# Reading a nanobody interface with NrdH-redoxin

The target is NrdH-redoxin from Kocuria, a small redox protein; the sequence used may be one domain of it. Its binding site consists mostly of loops, with a little helix and strand, and offers a histidine, an acidic patch and a hydrophobic surface.

Target sequence: MSTLPAGPAVTLLTRPGCHLCEAARAAVARVTGDLGLGWTELDVDQDPELARRHAEEIPVVLVDGVPRDFWQIDERRLTRLLRERLAG

The starting binder, a 116-residue nanobody: EVQLVESGGGLVQPGRSLTLSCAASGFTSSLDPMGWYRQAPGKQRELVAAIRSSRTNYADSVKGRFTISRDNAKNSIYLQMNSLRPEDTALYYCAADDRDLGKAYWGQGTQVTVSS

Computed backbone of the complex, before any changes:
């Protein structure tokens, strides 16, 4: 196989000192791993505007730049969303 | 420095109730969100319930049985645990984020054991 098709971009927004972020990392890793997708973590404290926009909802899962879940990540919902994006 | 102290754990029979308390001390005007976690031996620590501002969230395994609440005047959160089951047996931890300092704080934990 020479290349993989581009998949949805999955980003988890976190910040230092965030007790909810540990469980969120685990949830995103499980869902993306089951689907063969990668994901990235972005520290919102490295971008003041991002921190300002998302302060009350960290951790946040973005799919293709759009917020889809926060706090406790619903793995079933995220799986469904990513499968829909892969189909499209 | 912020300190979190849990209390209210103990040994109870299945079907009974317990209330856990977590008192925060220190500079606490920026503690949000706060939450309860639990860890049974040989298992990963899991989020049980969280409260941020006026919103709450629960693990599926405890919905309808557990309720988190906060008393801002006392800088405390509570976990009302009803209809306890043996699988609720765990060390329960309180956690809080200090938004001004960018630091998360954890308590030492209080043991809940559900057994006949």
């Amino acid at each position: 196989m020479s290349t993989l098709p581009a998949g949805p971009a999955v980003t988890l927004l976190t910040r230092p000192g965030c007790h909810l972020c540990e469980a969120a990392r685990a949830a995103v890793a499980r869902v993306t791993g089951d689907l063969g997708l990668g994901w990235t973590e972005l520290d919102v404290d490295q971008d003041p505007e991002l921190a300002r926009r998302h302060a009350e909802e960290i951790p946040v899962v973005l799919v293709d730049g759009v917020p889809r879940d926060f706090w406790q990540i619903d793995e079933r919902r995220l799986t469904r969303l990513l499968r829909e994006r892969l189909a499209g | 420095e912020v300190q979190l102290v849990e209390s209210g754990g103990g040994l109870v029979q299945p079907g009974r109730s317990l209330t856990l308390s977590c008192a925060a001390s220190g500079f606490t005007s920026s503690l949000d969100p706060m939450g309860w976690y639990r860890q049974a031996p040989g298992k990963q620590r899991e989020l049980v319930a969280a409260i941020r501002s006026s919103r709450t969230n629960y693990a599926d395994s405890v919905k309808g049985r557990f309720t988190i609440s906060r008393d801002n005047a006392k800088n405390s959160i509570y976990l009302q645990m009803n209809s306890l089951r043996p699988e609720d047996t765990a060390l329960y931890y309180c956690a809080a984020d200090d938004r001004d300092l960018g630091k998360a704080y954890w308590g030492q934990g209080t043991q809940v054991t559900v057994s006949s």

All structures and binding outcomes here are computed predictions, not laboratory measurements. Residues are numbered sequentially along each chain, not by an antibody scheme.

In the starting model, binder Pro33, Tyr37, Ala95, Asp97, Ala104 and Trp106 surround target His19, while the binder's CDR2 loop lies against target Trp71. Each candidate is made from the working design, the best so far, and compared with it.

## R55W and Y58H

Q: In CDR2, binder Arg55 rests on target Phe70 and Trp71, and binder Tyr58 grazes target Gln72. Could you help me understand how R55W with Y58H affects recognition?

A: Predicted recognition looks essentially the same, and neither mutation is kept. The nanobody docks differently, with Trp55 against target residues Pro5 to Pro8 and Leu86, and His58 lacking a steady partner. The tie therefore says little about tryptophan at the original site.

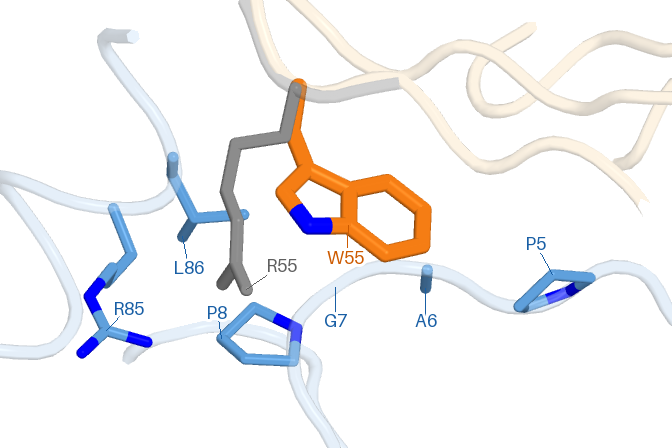
R55W near target Pro5 to Pro8 and Leu86, with the old binder laid onto the new pose (old side chain gray, new orange, target blue). Throughout, dashed lines are the polar contacts of just the one model drawn; the text counts only contacts that most of the models share.

## R52G

Q: Binder Arg52 in CDR2 hydrogen bonds to the backbone of target Glu56 and Ile58 and contacts Glu56, Glu57 and Trp71. Might R52G bind more poorly?

A: No; it is predicted to bind better, and R52G is kept. Gly52 only brushes target Trp71, but binder Arg55 gains a salt bridge to target Glu57, and binder Arg99 a hydrogen bond to the backbone of target Ala55. Removing a bulky residue may let these arginines settle, outweighing its own bonds and a lost salt bridge between binder Arg45 and target Glu22.

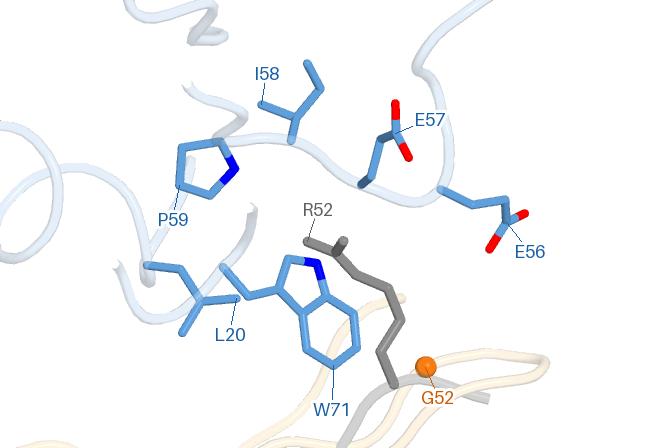
R52G with target Glu56, Glu57, Ile58 and Trp71.

## A50V

Q: Binder Ala50 in CDR2 touches target Trp71. Which tag fits A50V: better, worse or tie?

A: Better, by prediction, so A50V joins the working design. Val50 reaches target Leu20 as well as Trp71. Its two extra methyl groups probably fill space between these hydrophobic side chains.

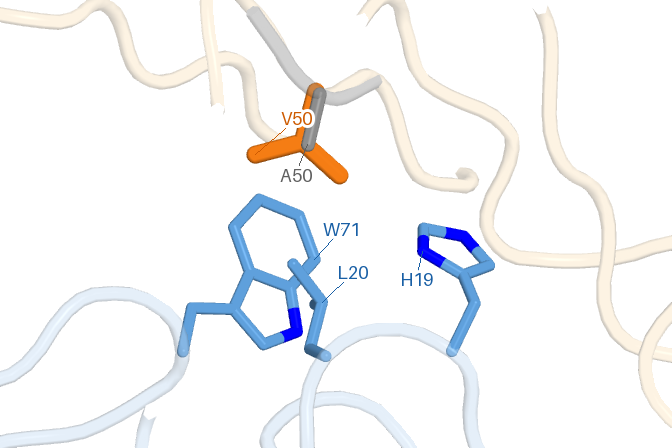
A50V with target His19, Leu20 and Trp71.

## P33I

Q: Binder Pro33 in CDR1 hydrogen bonds through its backbone to target His19. Is P33I a stronger binder than the working design, or a weaker one?

A: A weaker one in the model, so proline stays. Ile33 keeps the bond and adds contacts with target Glu56 and Trp71. However, binder Asp32 now lies near the like-charged Glu56, and binder Arg99 loses its bond to target Ala55. Proline's compact, rigid ring may hold the loop in a more suitable shape.

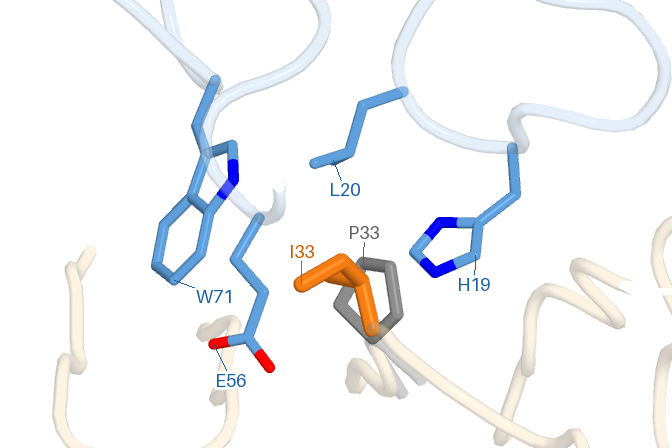
P33I with target His19, Glu56 and Trp71.

## R55Y

Q: Binder Arg55 now pairs with target Glu57 while lying against Phe70 and Trp71. I wonder what R55Y does to recognition?

A: Predicted recognition suffers greatly, and arginine stays. No reliable docking emerges, so there are no new contacts to read. Tyrosine could plausibly meet the aromatic rings, but it cannot replace the salt bridge.

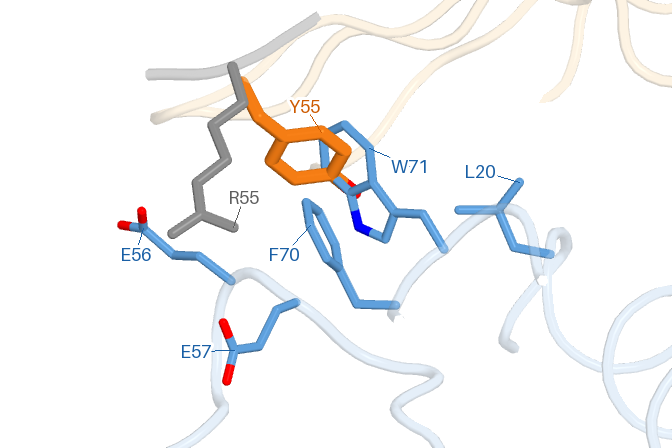
R55Y laid onto the earlier design's pose, with target Glu57, Phe70 and Trp71.

## V50L and G102K

Q: Binder Val50 touches target Leu20 and Trp71, and Gly102 in CDR3 shares a backbone hydrogen bond with target Gly17. Might V50L with G102K bind more poorly?

A: Yes, poorer binding is expected, and both are dropped. Leu50 keeps valine's partners, while Lys102 trades the backbone bond for contact with target Pro16 and a salt bridge to Asp45. Binder Tyr37 also loses its bond to the backbone of target His19. The lost bonds may explain the decline, but either mutation could be responsible.

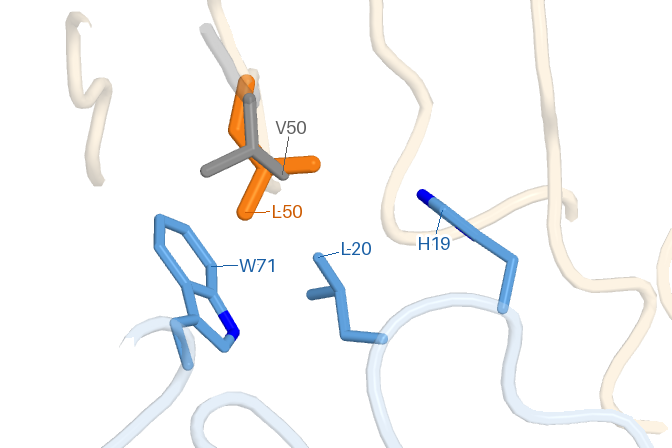
V50L with target His19, Leu20 and Trp71.

## P33K

Q: Binder Pro33 offers its backbone to target His19. How would you tag P33K: better, worse or tie?

A: Worse, by a large predicted margin, so proline stays. The model cannot place this candidate with confidence. As with isoleucine, losing the ring may unsettle CDR1, and a long charged side chain could add to the cost.

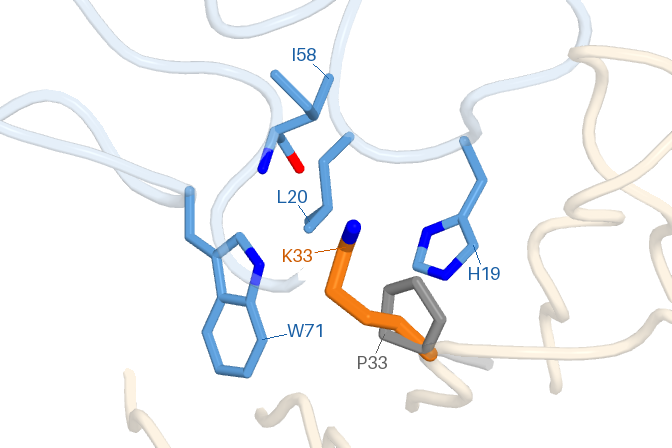
P33K laid onto the earlier design's pose, with target His19, Leu20, Ile58 and Trp71.

## T56I

Q: Binder Thr56 in CDR2 only skims target Trp71. Does T56I make a stronger binder or a weaker one?

A: Neither; computed binding is about equal, and threonine stays. Ile56 also just skims Trp71, though binder Pro33 gains contact with that ring. Position 56 seems too peripheral for added hydrophobicity to matter.

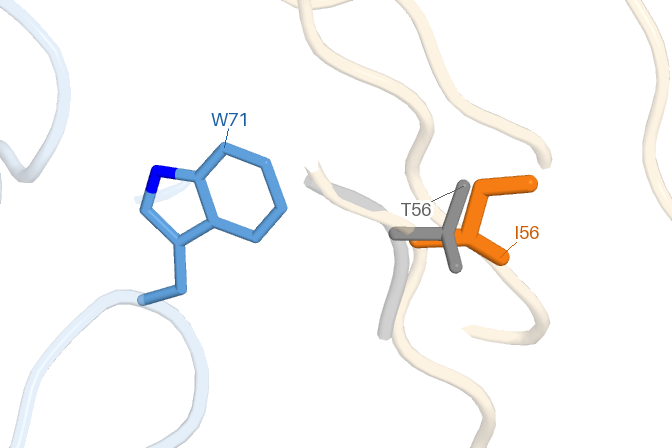
T56I with target Trp71.

## R99E

Q: Binder Arg99 in CDR3 bonds to the backbone of target Ala55 and lies against target Arg15, a like charge. Can you explain how R99E affects recognition?

A: Recognition suffers badly in the prediction, and R99E is discarded. Glu99 finds no stable partner, not even Arg15, and binder Asp32 comes close to target Glu56. Glutamate's side chain cannot donate a hydrogen bond to a backbone carbonyl, and the nearby acidic patch may repel it.

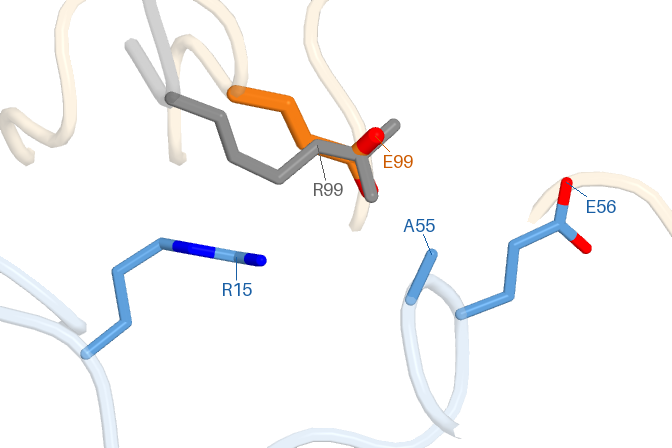
R99E with target Arg15, Ala55 and Glu56.

## R99Y

Q: Binder Arg99 still contacts target Arg15 and Ala55. Might the uncharged replacement R99Y bind more poorly?

A: Yes, poorer binding is expected, so arginine stays. Tyr99 leans on Arg15 without charge repulsion but makes no bond to Ala55. That bond appears to be worth more than relief from the like charge.

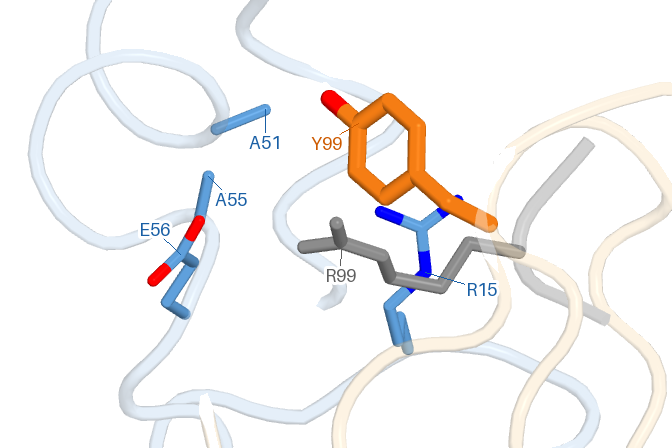
R99Y with target Arg15, Ala51, Ala55 and Glu56.

## T56Y and R99Y

Q: Binder Thr56 sits at the edge of target Trp71, and binder Arg99 meets target Arg15 and Ala55. Is T56Y with R99Y better, worse or a tie?

A: Worse, the model predicts, and neither is kept. Tyr56 hardly reaches Trp71, and Tyr99 again touches Arg15 without bonding to Ala55. The result resembles R99Y alone, suggesting that T56Y offers no rescue.

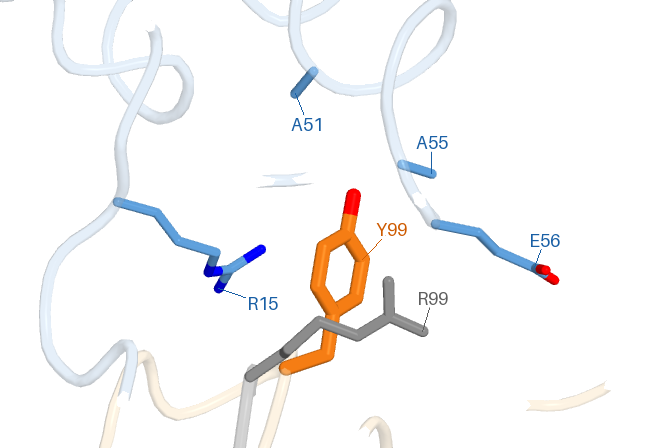
R99Y in the double mutant, with target Arg15, Ala55 and Glu56.

## G52A

Q: Binder Gly52 makes only glancing contact with target Trp71. Which describes G52A: stronger than the working design, or weaker?

A: Weaker, as modelled, so glycine stays. Ala52 sits against Trp71 and no other contact changes, so the contacts do not explain the loss. Since glycine beats both alanine and arginine, the loop may need its small size or backbone freedom.

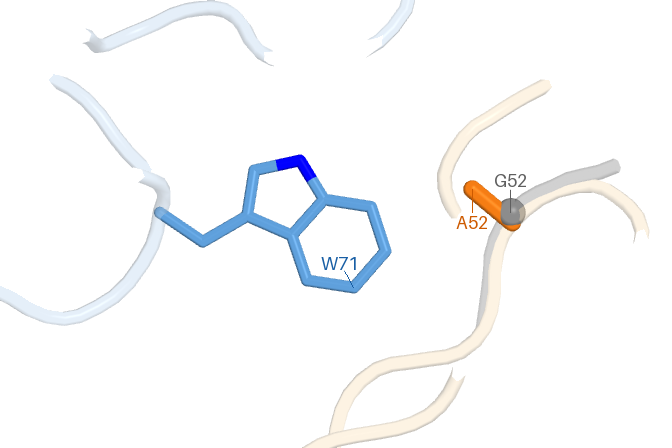
G52A with target Trp71.

## S54E and K103R

Q: Binder Ser54 in CDR2 grazes target Glu56, and Lys103 in CDR3 grazes target Pro16 and Gly17. Could you walk me through the effect of S54E with K103R on recognition?

A: Computed recognition is essentially unchanged, and neither is carried forward. Glu54 has no lasting contact, and Arg103 remains as marginal as lysine. Both probably face mostly solvent.

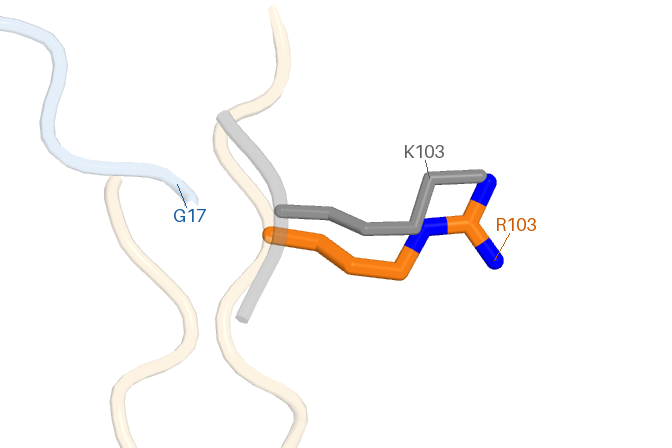
K103R with target Gly17.

## D97N

Q: Binder Asp97 in CDR3 lies against target Cys18 and His19 and hydrogen bonds to the His19 backbone. Should we expect D97N to bind more poorly?

A: Yes, poorer binding is predicted, and aspartate stays. The nanobody adopts another pose, where Asn97 bonds to target Asp69 and the Phe70 backbone and touches Phe70 and Trp71. A carboxylate is a strong acceptor for backbone NH groups, so its charge may help anchor the original pose.

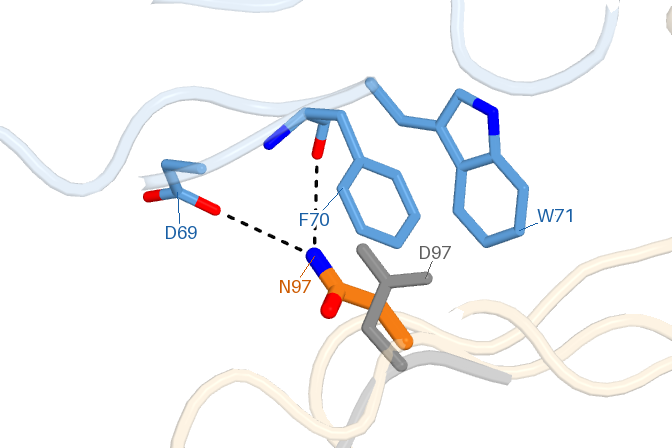
D97N with target Asp69, Phe70 and Trp71, the old binder laid onto the new pose.

## K103Q

Q: Binder Lys103 lightly touches target Pro16 and Gly17. Which label suits K103Q: better, worse or tie?

A: A predicted tie, so lysine stays. Gln103 makes the same faint contacts, suggesting that positive charge matters little here.

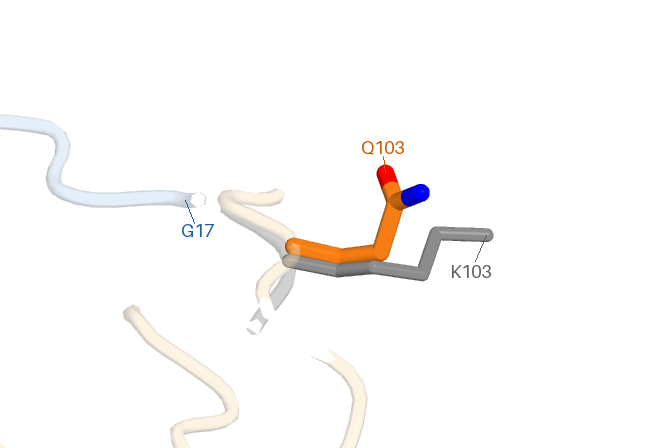
K103Q with target Gly17.

## S53W and A104S

Q: Binder Ser53 in CDR2 hydrogen bonds to target Glu56, and Ala104 in CDR3 rests on target Gly17 and His19. Does S53W with A104S give a stronger binder or a weaker one?

A: A stronger one, by prediction, and both enter the working design. Trp53 lies against Glu56 in place of the hydrogen bond. Ser104 bonds to the backbone of target Gly17, Cys18 and His19, and binder Asp97 gains contact with Gly17. A small hydroxyl plausibly suits this stretch of backbone, but neither mutation is tested alone, so the credit cannot be assigned.

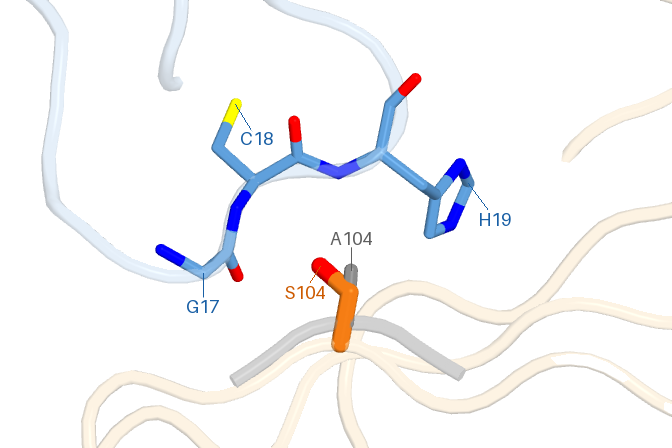
A104S with target Gly17, Cys18 and His19.

## V50E and R99W

Q: Binder Val50 contacts target Trp71, while binder Arg99 touches target Arg15 and bonds to Ala55. I wonder how V50E with R99W changes recognition?

A: Modelled recognition suffers severely, and both are dropped. No trustworthy pose results. Glutamate would put a charge against a hydrophobic surface, and tryptophan would probably forfeit the Ala55 bond; either or both could be to blame.

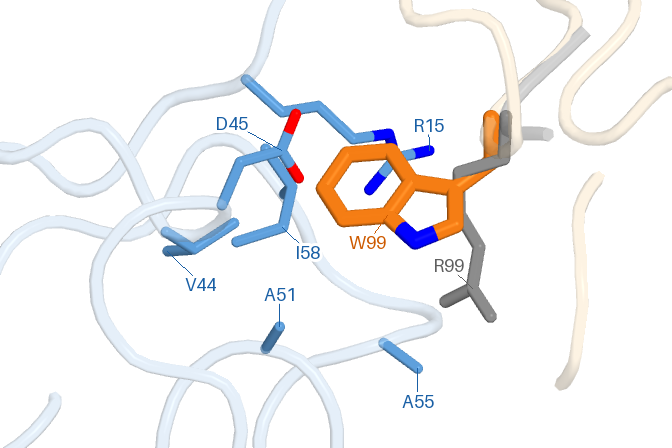
R99W laid onto the earlier design's pose, with target Arg15, Asp45 and Ala55.

## N57G

Q: Binder Asn57 in CDR2 rests against target Trp71. Might N57G bind more poorly?

A: No; it is expected to bind better, and N57G is kept. Gly57 only brushes target Trp71 and Gln72, so its contacts do not account for the gain. Glycine may let CDR2 fit more easily around the tryptophan.

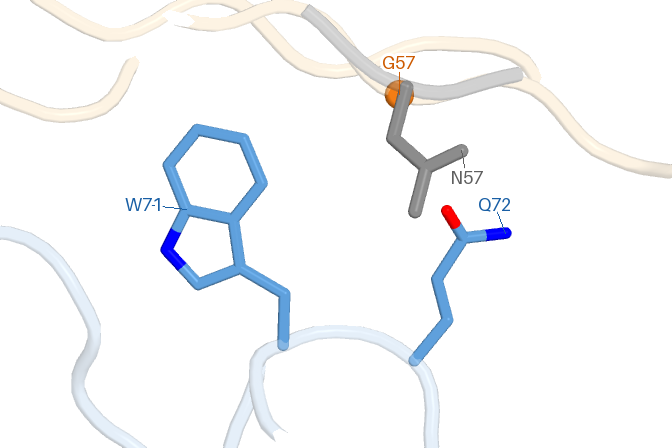
N57G with target Trp71 and Gln72.

## R52G, A50V, S53W, A104S and N57G together

The best design overall carries these five mutations. It is predicted to bind far better than the starting nanobody, with a confidently modelled interface.

Final sequence: EVQLVESGGGLVQPGRSLTLSCAASGFTSSLDPMGWYRQAPGKQRELVAVIGWSRTGYADSVKGRFTISRDNAKNSIYLQMNSLRPEDTALYYCAADDRDLGKSYWGQGTQVTVSS

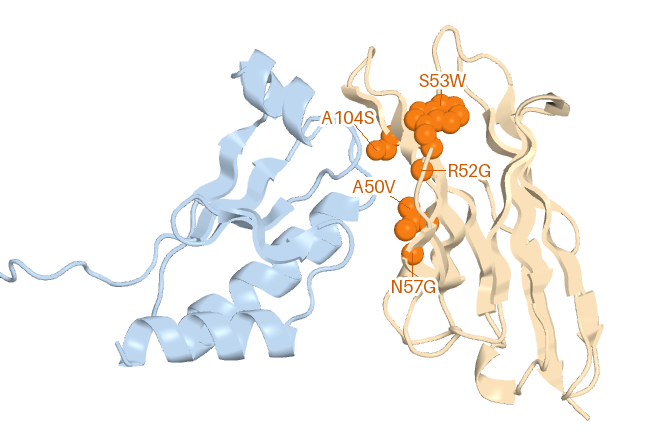
The final complex, with the target pale blue, the binder pale orange and the side chains that differ from the start as orange spheres.

## What this target wants from a binder

The predictions favor hydrogen bonds to the target segment from Gly17 to His19. On the binder, these come from aspartate at 97, serine at 104, tyrosine at 37 and the backbones of Pro33 and Gly102, while Ala95 and Trp106 help enclose the histidine. Ser104 is supported only as a pair with Trp53, which lies against target Glu56.

Around target Leu20 and Trp71, the models favor modest hydrophobic side chains, binder Leu47 and Val50, with glycines at 52 and 57. They also favor two binder arginines: Arg55 pairs with target Glu57 while covering Phe70 and Trp71, and Arg99 reaches the backbone of target Ala55 despite a neighboring positive charge.

The predictions argue against replacing those arginines or Pro33, neutralizing Asp97, or adding a side chain at 52. Leucine and glutamate at 50 are suspect, though each is tested only alongside another mutation. Binder positions 54, 56 and 103 seem to offer little. Extra contact alone is a poor guide here: the favored designs preserve the bonds to the target's backbone and leave room around its Trp71.